Target, an MmcQ/YjbR family DNA-binding protein from Caulobacteraceae: MASLDDLTRLCLALPEAANASDATGPRFEVAGKGFAWTYMARSAPRARRLPQPGKIAVRCSLERKEMLIAAAPDRFFDDDHYRGYPAVLVRLDMIEQAELAALLAEAWRLTALKALLKRIDKQGETGRATKSGGPDPT

Starting design, an 83-residue minibinder: MKNEEEMTDKELVEDFLEDIDFYADQGESFDEEKKKIEKMAKKGDFEKAYKKLKKLFKKNKKIFKAEYKEVKEALKELEEEEQ

The predicted pose of the binder on its target:
């Protein structure tokens, strides 16, 4: 099952992902836009939204969200606040690391700028070796 | 820091304004409406603020279905208190 450390590691392994976490909990962005973040909920009308331990939101299409919740309600859920928003709510202690990693990669791809996606897709398609970070003498 | 479990009208209007920002990355920007609502809340005009929020959420109900229900209840409570 996934931990907060697993979430952090998996998010920051994605190209150009940034850790924008704060006192309320985890938040991960690419190009300044969140793809995974802390689930904030209220227990009653007019109550403040509070961080929900071990629960996060992960960006996905509304159609994908509906399918995930129908297939695996033990680990995927929704609430009235998120119903119209393209993100699924996830119970970290109920999801395996491999499934979480796939979900985060999908979220990152939905969020990343087109130029970054084109660069990543061309690298994978051509199979070109990446250059080292050092100076390129030729 | 106060241990308040229920928001004041000012805090609740601010919370609704954050909900609008939450959806802004989906291409829905309401900057002019937000500015007017912020001004109403600063003046303590919470009935006007809730009515304008209600209109905005109703017009965009596909996005703000939950918020529409919540602002209707807040407005109802405020109007009952003023009775």
């Amino acid at each position: 099952m996934a931990s907060l450390d697993d979430l952090t590691r998996l998010c920051l392994a994605l190209p150009e992902a940034a850790n924008a976490s704060d006192a309320t909990g985890p938040r991960f962005e690419v190009a300044g836009k969140g793809f995974a973040w802390t689930y904030m909920a209220r227990s009653a009308p007019r109550a403040r939204r509070l961080p929900q331990p071990g629960k996060i939101a992960v960006r996905c299409s509304l159609e994908r969200k509906e399918m995930l919740i129908a297939a695996a309600p033990d680990r995927f859920f929704d609430d009235d606040h998120y119903r119209g928003y393209p993100a699924v709510l996830v119970r970290l202690d109920m999801i395996e690391q491999a499934e979480l990693a796939a979900l985060l990669a999908e979220a990152w791809r939905l969020t990343a700028l087109k130029a970054l996606l084109k660069r990543i897709d061309k690298q994978g398609e051509t199979g070109r070796a990446t250059k080292s970070g050092g100076p390129d003498p030729t | 820091m106060k241990n308040e479990e229920e928001m004041t009208d000012k805090e609740l209007v601010e919370d609704f304004l954050e909900d609008i920002d939450f959806y802004a990355d989906q291409g829905e920007s309401f900057d002019e409406e937000k500015k007017k609502i912020e001004k109403m809340a600063k003046k303590g005009d919470f009935e006007k603020a809730y009515k304008k929020l209600k209109k905005l959420f109703k017009k965009n109900k596909k996005i703000f279905k939950a918020e529409y229900k919540e602002v209707k209840e807040a407005l109802k409570e405020l109007e009952e208190e003023e009775q």

The target site combined an arginine-rich loop (Arg42, Arg46, Arg48, Arg49), a loop running from Asp80 to Pro86, and the strand residues Lys33, Trp37 and Arg59. The binder faced it mainly with helices 1 and 4. All structures were predicted, and each effect came from comparing modelled interfaces rather than from measurement. Each trial mutated the parent sequence, the best binder up to that point.

Trial 1 changed glutamate 4 to histidine and tyrosine 50 to aspartate. Glu4, in the opening loop, had no stable contact, while Tyr50 in helix 3 grazed target Arg46. The pair was disfavored by the calculation. No reliable binding pose emerged, and the small contact at stake did not explain why.

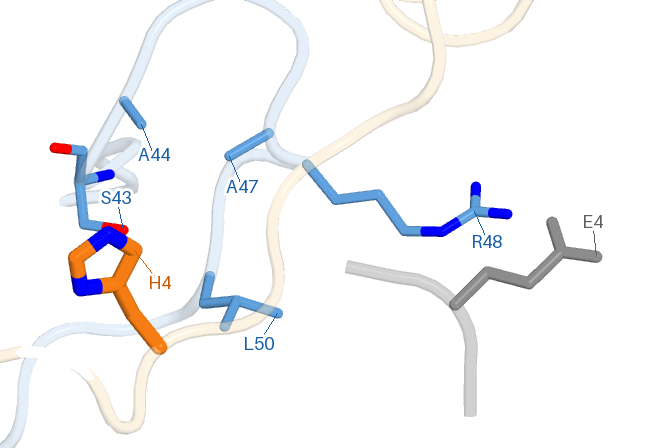
Glutamate 4 to histidine, overlaid on the parent pose near target Ala47, Arg48 and Leu50, with the old side chain gray, the new one orange and target residues blue. Only one of the repeated predictions is pictured each time, with dashes for its possible hydrogen bonds; a bond that most other predictions lack is treated as absent in the text.

Trial 2 changed lysine's neighbor on no other front than helix 1: tyrosine 23 to lysine. Tyr23 had hydrogen-bonded to the backbone of target His81 and packed against Tyr85. The calculation favored this mutation, and it entered the parent sequence. Lys23 kept those interactions and also packed on His81, suggesting that a flexible chain fitted this loop better than a rigid ring.

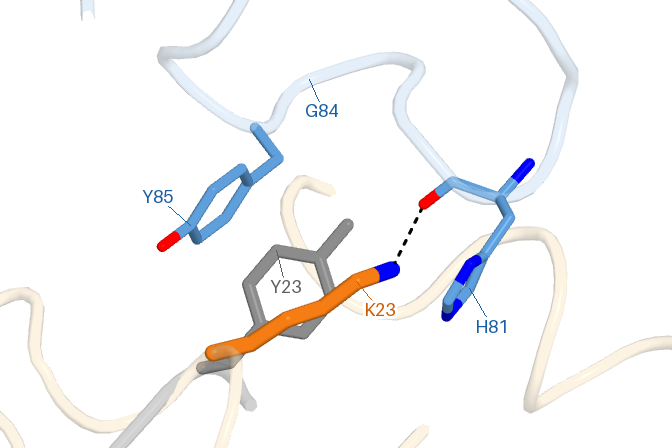
Tyrosine 23 to lysine, with target His81, Gly84 and Tyr85.

In trial 3, aspartate 9 to tryptophan replaced a helix 1 residue that formed a salt bridge with target Arg46. It was disfavored. Trp9 found no lasting contact, and new packing by binder Glu73, Ala74 and Glu77 against target Pro45 and Arg46 apparently did not compensate for the lost charge pair.

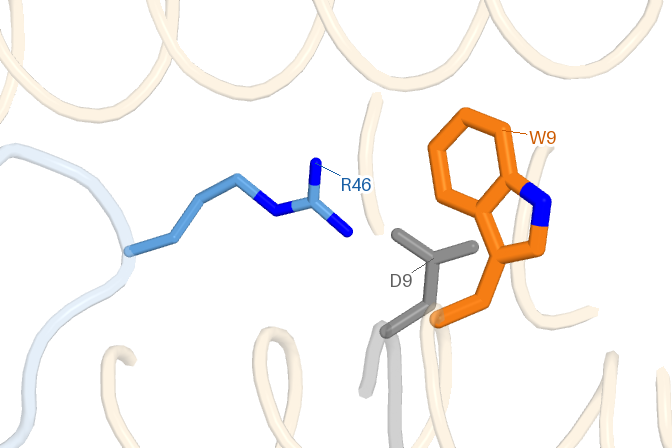
Aspartate 9 to tryptophan, with target Arg46.

Trial 4 combined phenylalanine 22 to leucine with lysine 62 to arginine. Phe22 in helix 1 had packed against target Trp37, His81, Tyr82 and Tyr85, while the loop residue Lys62 brushed Arg83 and Gly84. The calculation disfavored the combination. Leu22 retained a backbone hydrogen bond to Tyr85 but packed only on Trp37, and Arg62 made no persistent contact. Reduced aromatic packing may have contributed, although neither mutation was isolated.

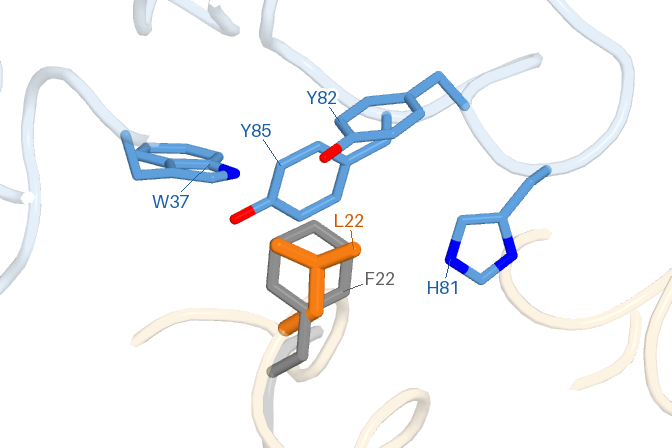
Phenylalanine 22 to leucine, with target Trp37, His81, Tyr82 and Tyr85.

Trial 5 introduced methionine 7 to leucine and aspartate 15 to serine. Met7, in the opening loop, had packed on target Arg46 and Arg48 and hydrogen-bonded to Arg46 through its backbone. Asp15 in helix 1 had formed salt bridges with Arg42 and Arg49. The pair was favored and carried forward. Leu7 preserved the methionine's contacts and added target Ala47, while Ser15 hydrogen-bonded to Arg42. Closer nonpolar packing may have outweighed the lost salt bridges, which included that of binder Glu70 with target Arg49.

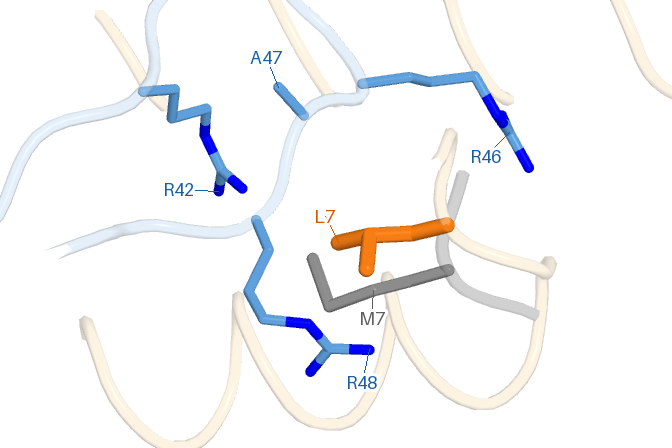
Methionine 7 to leucine, with target Arg42, Arg46, Ala47 and Arg48.

Trial 6 changed glutamate 6 to aspartate and glutamate 70 to arginine. The loop residue Glu6 had rested against target Arg46, and Glu70 in helix 4 had paired with Arg42. This variant was disfavored by the calculation. Asp6 still packed on Arg46, but Arg70 lay against Arg42 and near Arg49, making charge repulsion a likely contributor.

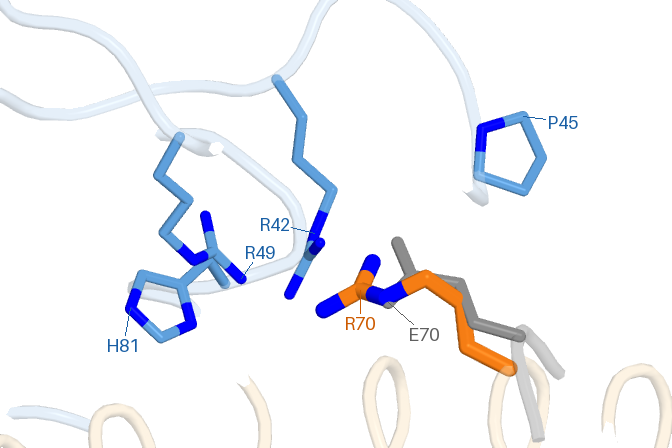
Glutamate 70 to arginine, with target Arg42, Pro45, Arg49 and His81.

Trial 7 paired isoleucine 63 to arginine with glutamate 70 to alanine. Ile63, in a loop, had lightly touched target Arg83 and Gly84, and Glu70 had bridged to Arg42. The calculation disfavored the pair. Arg63 only grazed Arg83, Ala70 lost contact, and binder Asp25 lost its salt bridge to target Arg59. Together with trial 6, this suggested that the acid at position 70 was useful.

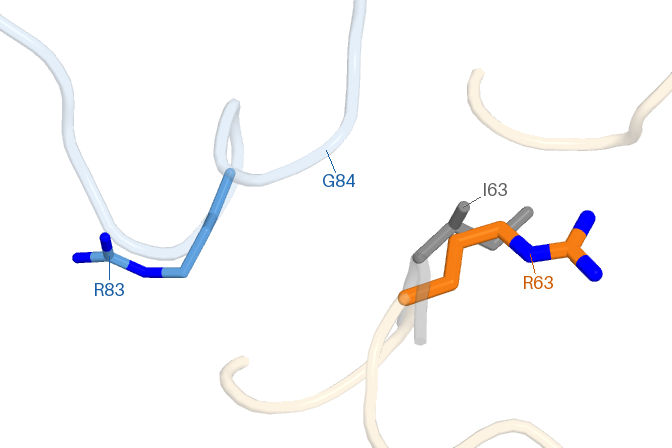
Isoleucine 63 to arginine, with target Arg83 and Gly84.

In trial 8, tyrosine 50 to phenylalanine removed the hydroxyl from a residue at the fringe of target Arg46. The calculation was essentially indifferent, and the parent sequence was kept. Phe50 had no stable target contact, so the hydroxyl seemed to contribute little in this background.

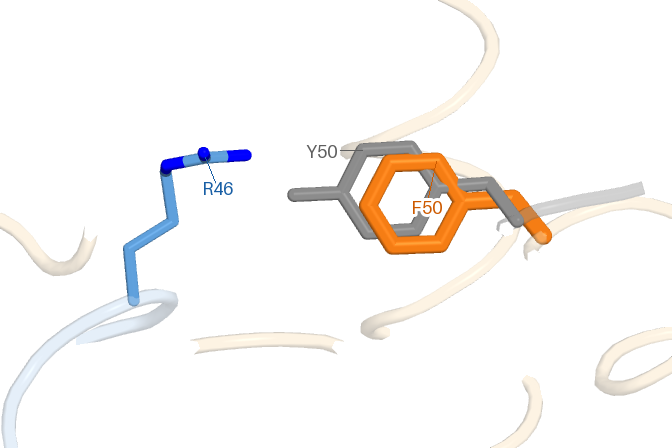
Tyrosine 50 to phenylalanine, with target Arg46.

Trial 9 combined glutamate 6 to aspartate with tyrosine 50 to histidine. Glu6 had packed on target Arg46, which Tyr50 only skimmed. The result was disfavored. Asp6 maintained its packing and His50 made no lasting contact. Since Phe50 had lost the same contact harmlessly, the contacts left this result unexplained.

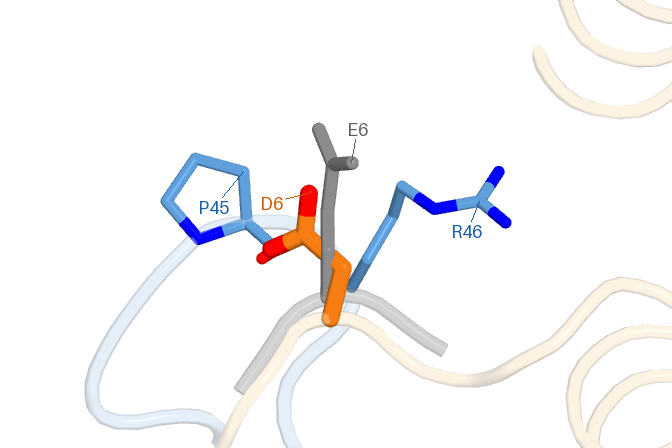
Glutamate 6 to aspartate, with the parent overlaid on the new pose near target Pro45 and Arg46.

Trial 10 tested leucine 12 to isoleucine, at a helix 1 position that packed against target Arg46. The calculation disfavored it. Ile12 had the same partner, so the cause may have been branching near the backbone, which alters packing and suits helices less well.

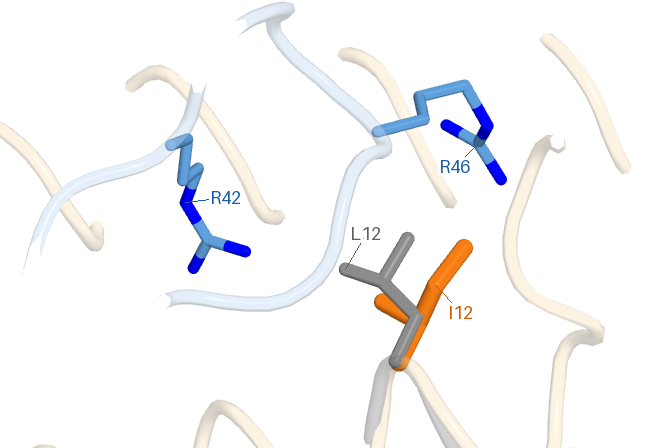
Leucine 12 to isoleucine, with target Arg42 and Arg46.

Trial 11 changed phenylalanine 22 to asparagine and glutamine 26 to serine, both in helix 1. Phe22 had sat among target Trp37, His81, Tyr82 and Tyr85, and Gln26 against Tyr85 and Pro86. The pair was strongly disfavored, and the binder could no longer be placed with confidence. Small polar side chains probably left this aromatic patch poorly covered.

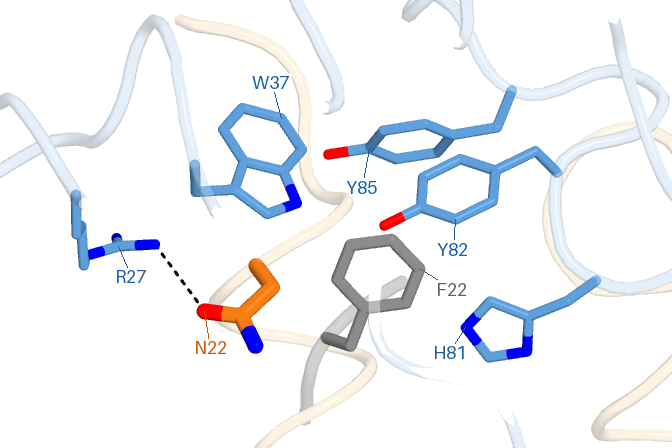
Phenylalanine 22 to asparagine, with target Trp37, His81, Tyr82 and Tyr85.

Trial 12 introduced leucine 12 to phenylalanine and lysine 65 to valine. Leu12 had packed on target Arg46, while Lys65 in helix 4 sat close to the similarly charged Arg83. The calculation favored the pair, and both joined the parent sequence. Phe12 reached Arg42 as well as Arg46, and Val65 packed on Arg83. Aromatic rings pack well against arginine, and valine removed a likely repulsion, so either could have helped.

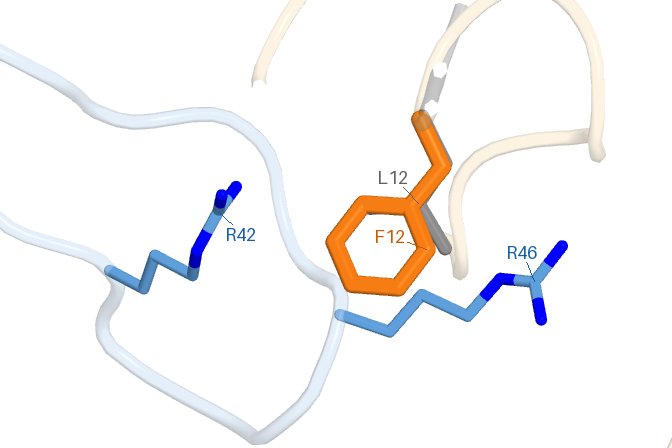
Leucine 12 to phenylalanine, with target Arg42 and Arg46.

Trial 13 combined lysine 23 to arginine with glutamate 67 to arginine. Lys23 had engaged target His81 and Tyr85, and Glu67 in helix 4 had a salt bridge to Arg49 and a hydrogen bond to His81. The variant was disfavored. Arg23 added a hydrogen bond to the Arg83 backbone but stopped packing on His81, while Arg67 brought positive charge near Arg42 and Arg49. Binder Ser15 and Asp19 also lost their bonds to target Arg42, consistent with disruption by the charge reversal.

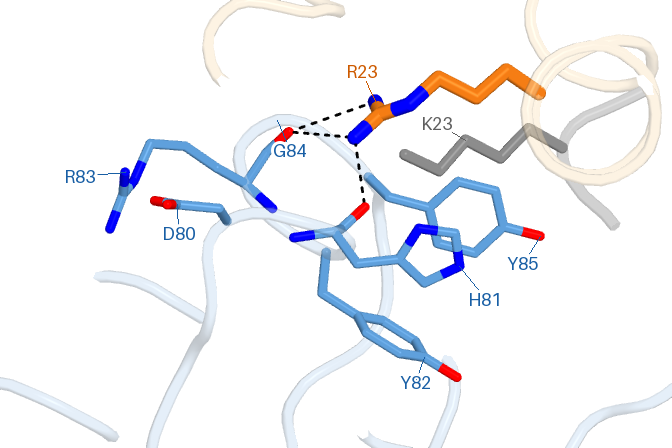
Lysine 23 to arginine, with target His81, Arg83 and Tyr85.

Trial 14 changed lysine 34 to arginine and isoleucine 63 to leucine. Lys34 in helix 2 had no stable contact, and Ile63 by then packed on target Gly84. This combination was favored by the calculation and retained. Arg34 also made no stable contact, whereas Leu63 packed against target Tyr85. That hydrophobic contact was the more plausible source of the gain, though it was not tested alone.

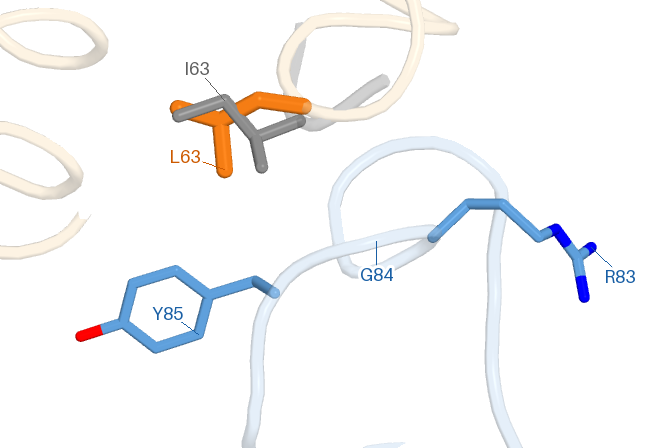
Isoleucine 63 to leucine, with target Arg83, Gly84 and Tyr85.

Trial 15 paired aspartate 9 to tryptophan with lysine 62 to leucine. Asp9 had bridged to target Arg46, and Lys62 lay at the edge of Arg83 and Gly84. The calculation strongly disfavored the pair and gave no dependable pose. Losing Asp9 probably contributed, as in trial 3, but the larger penalty could have reflected Leu62 or the changed parent.

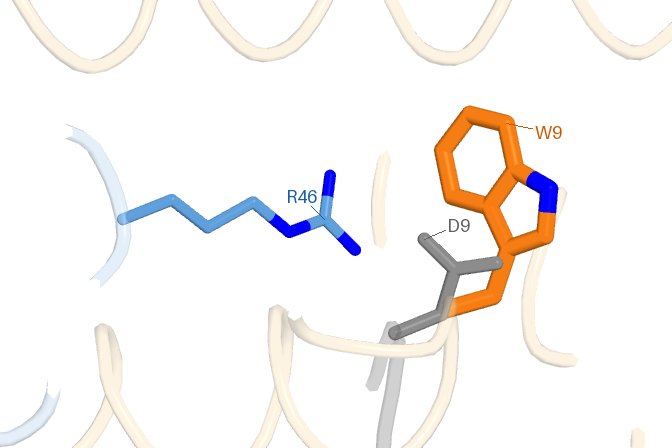
Aspartate 9 to tryptophan, overlaid on the parent pose near target Arg46.

Trial 16 changed phenylalanine 12 to tyrosine and phenylalanine 22 to leucine. Phe12 had packed on target Arg42 and Arg46, and Phe22 on the aromatic patch. The pair was neither favored nor disfavored, and was not adopted. Tyr12 kept the same partners, while Leu22 packed on Trp37 and Tyr82 and formed a backbone hydrogen bond to Tyr85. Binder Ala66 lost its backbone bond to target Asp80. Leucine thus seemed tolerable here, unless Tyr12 masked a cost.

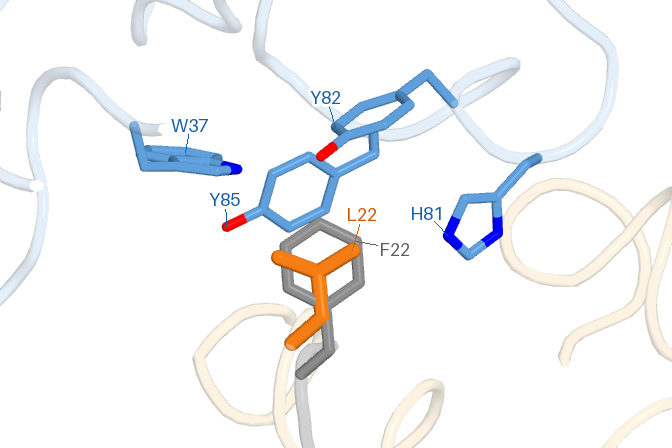
Phenylalanine 22 to leucine, with target Trp37, His81, Tyr82 and Tyr85.

In trial 17, asparagine 3 to serine shortened a loop residue that packed on target Leu50. The calculation showed no appreciable change, and Asn3 was kept. Ser3 only brushed target Ser43, Ala47 and Leu50, suggesting a peripheral position.

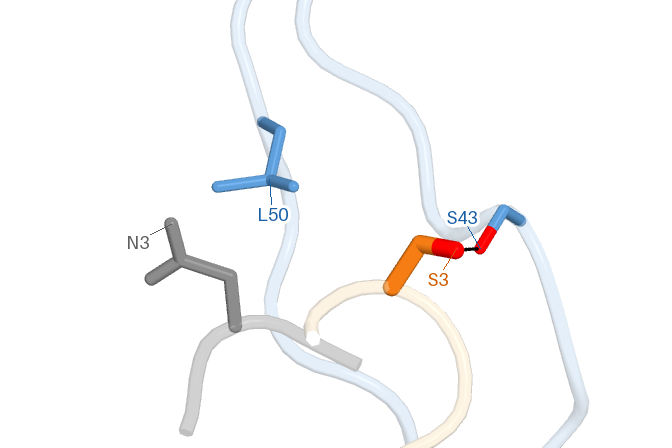
Asparagine 3 to serine, with the parent overlaid on the new pose near target Ser43 and Leu50.

The best design came from trial 14 and carried Leu7, Phe12, Ser15, Lys23, Arg34, Leu63 and Val65. The calculation strongly favored it over the starting design and predicted its interface with confidence.

Its sequence: MKNEEELTDKEFVESFLEDIDFKADQGESFDEERKKIEKMAKKGDFEKAYKKLKKLFKKNKKLFVAEYKEVKEALKELEEEEQ

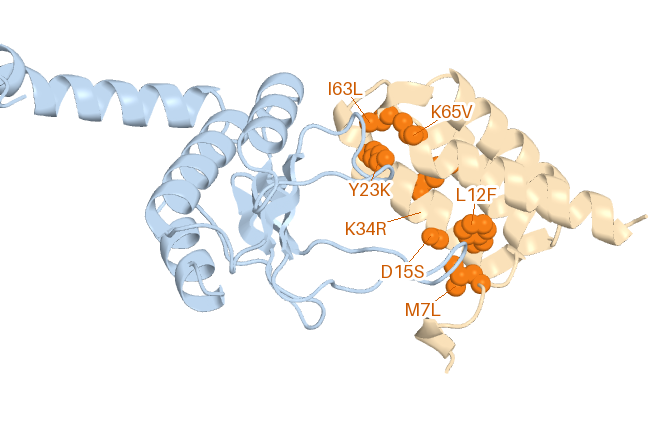
The whole final complex, with the target pale blue, the binder pale orange and side chains that differ from the start as orange spheres.

Along the target's arginine-rich loop, the predictions favored a mixture of acids and nonpolar packing. Binder Asp9 paired with target Arg46, and Glu70 with Arg42, supported by the unmutated acids Glu11, Asp19 and Glu77. Leucine at position 7 and an aromatic ring at 12 packed against the loop, while serine sufficed at 15.

At the target's aromatic patch, the predictions favored a large hydrophobic residue at binder position 22, with phenylalanine making the broadest contact. Lysine at 23 engaged target His81, as did glutamate at 67. Gln26 and Leu63 covered target Tyr85, neutral Val65 met Arg83, and Asp25 paired with Lys33 and Arg59.

The predictions argued against tryptophan at binder position 9 and isoleucine at 12, each tested alone. On the less direct evidence of paired mutations, they also argued against positive charge at 67 or 70, removal of the acid at 70, and small polar residues at 22 and 26 together.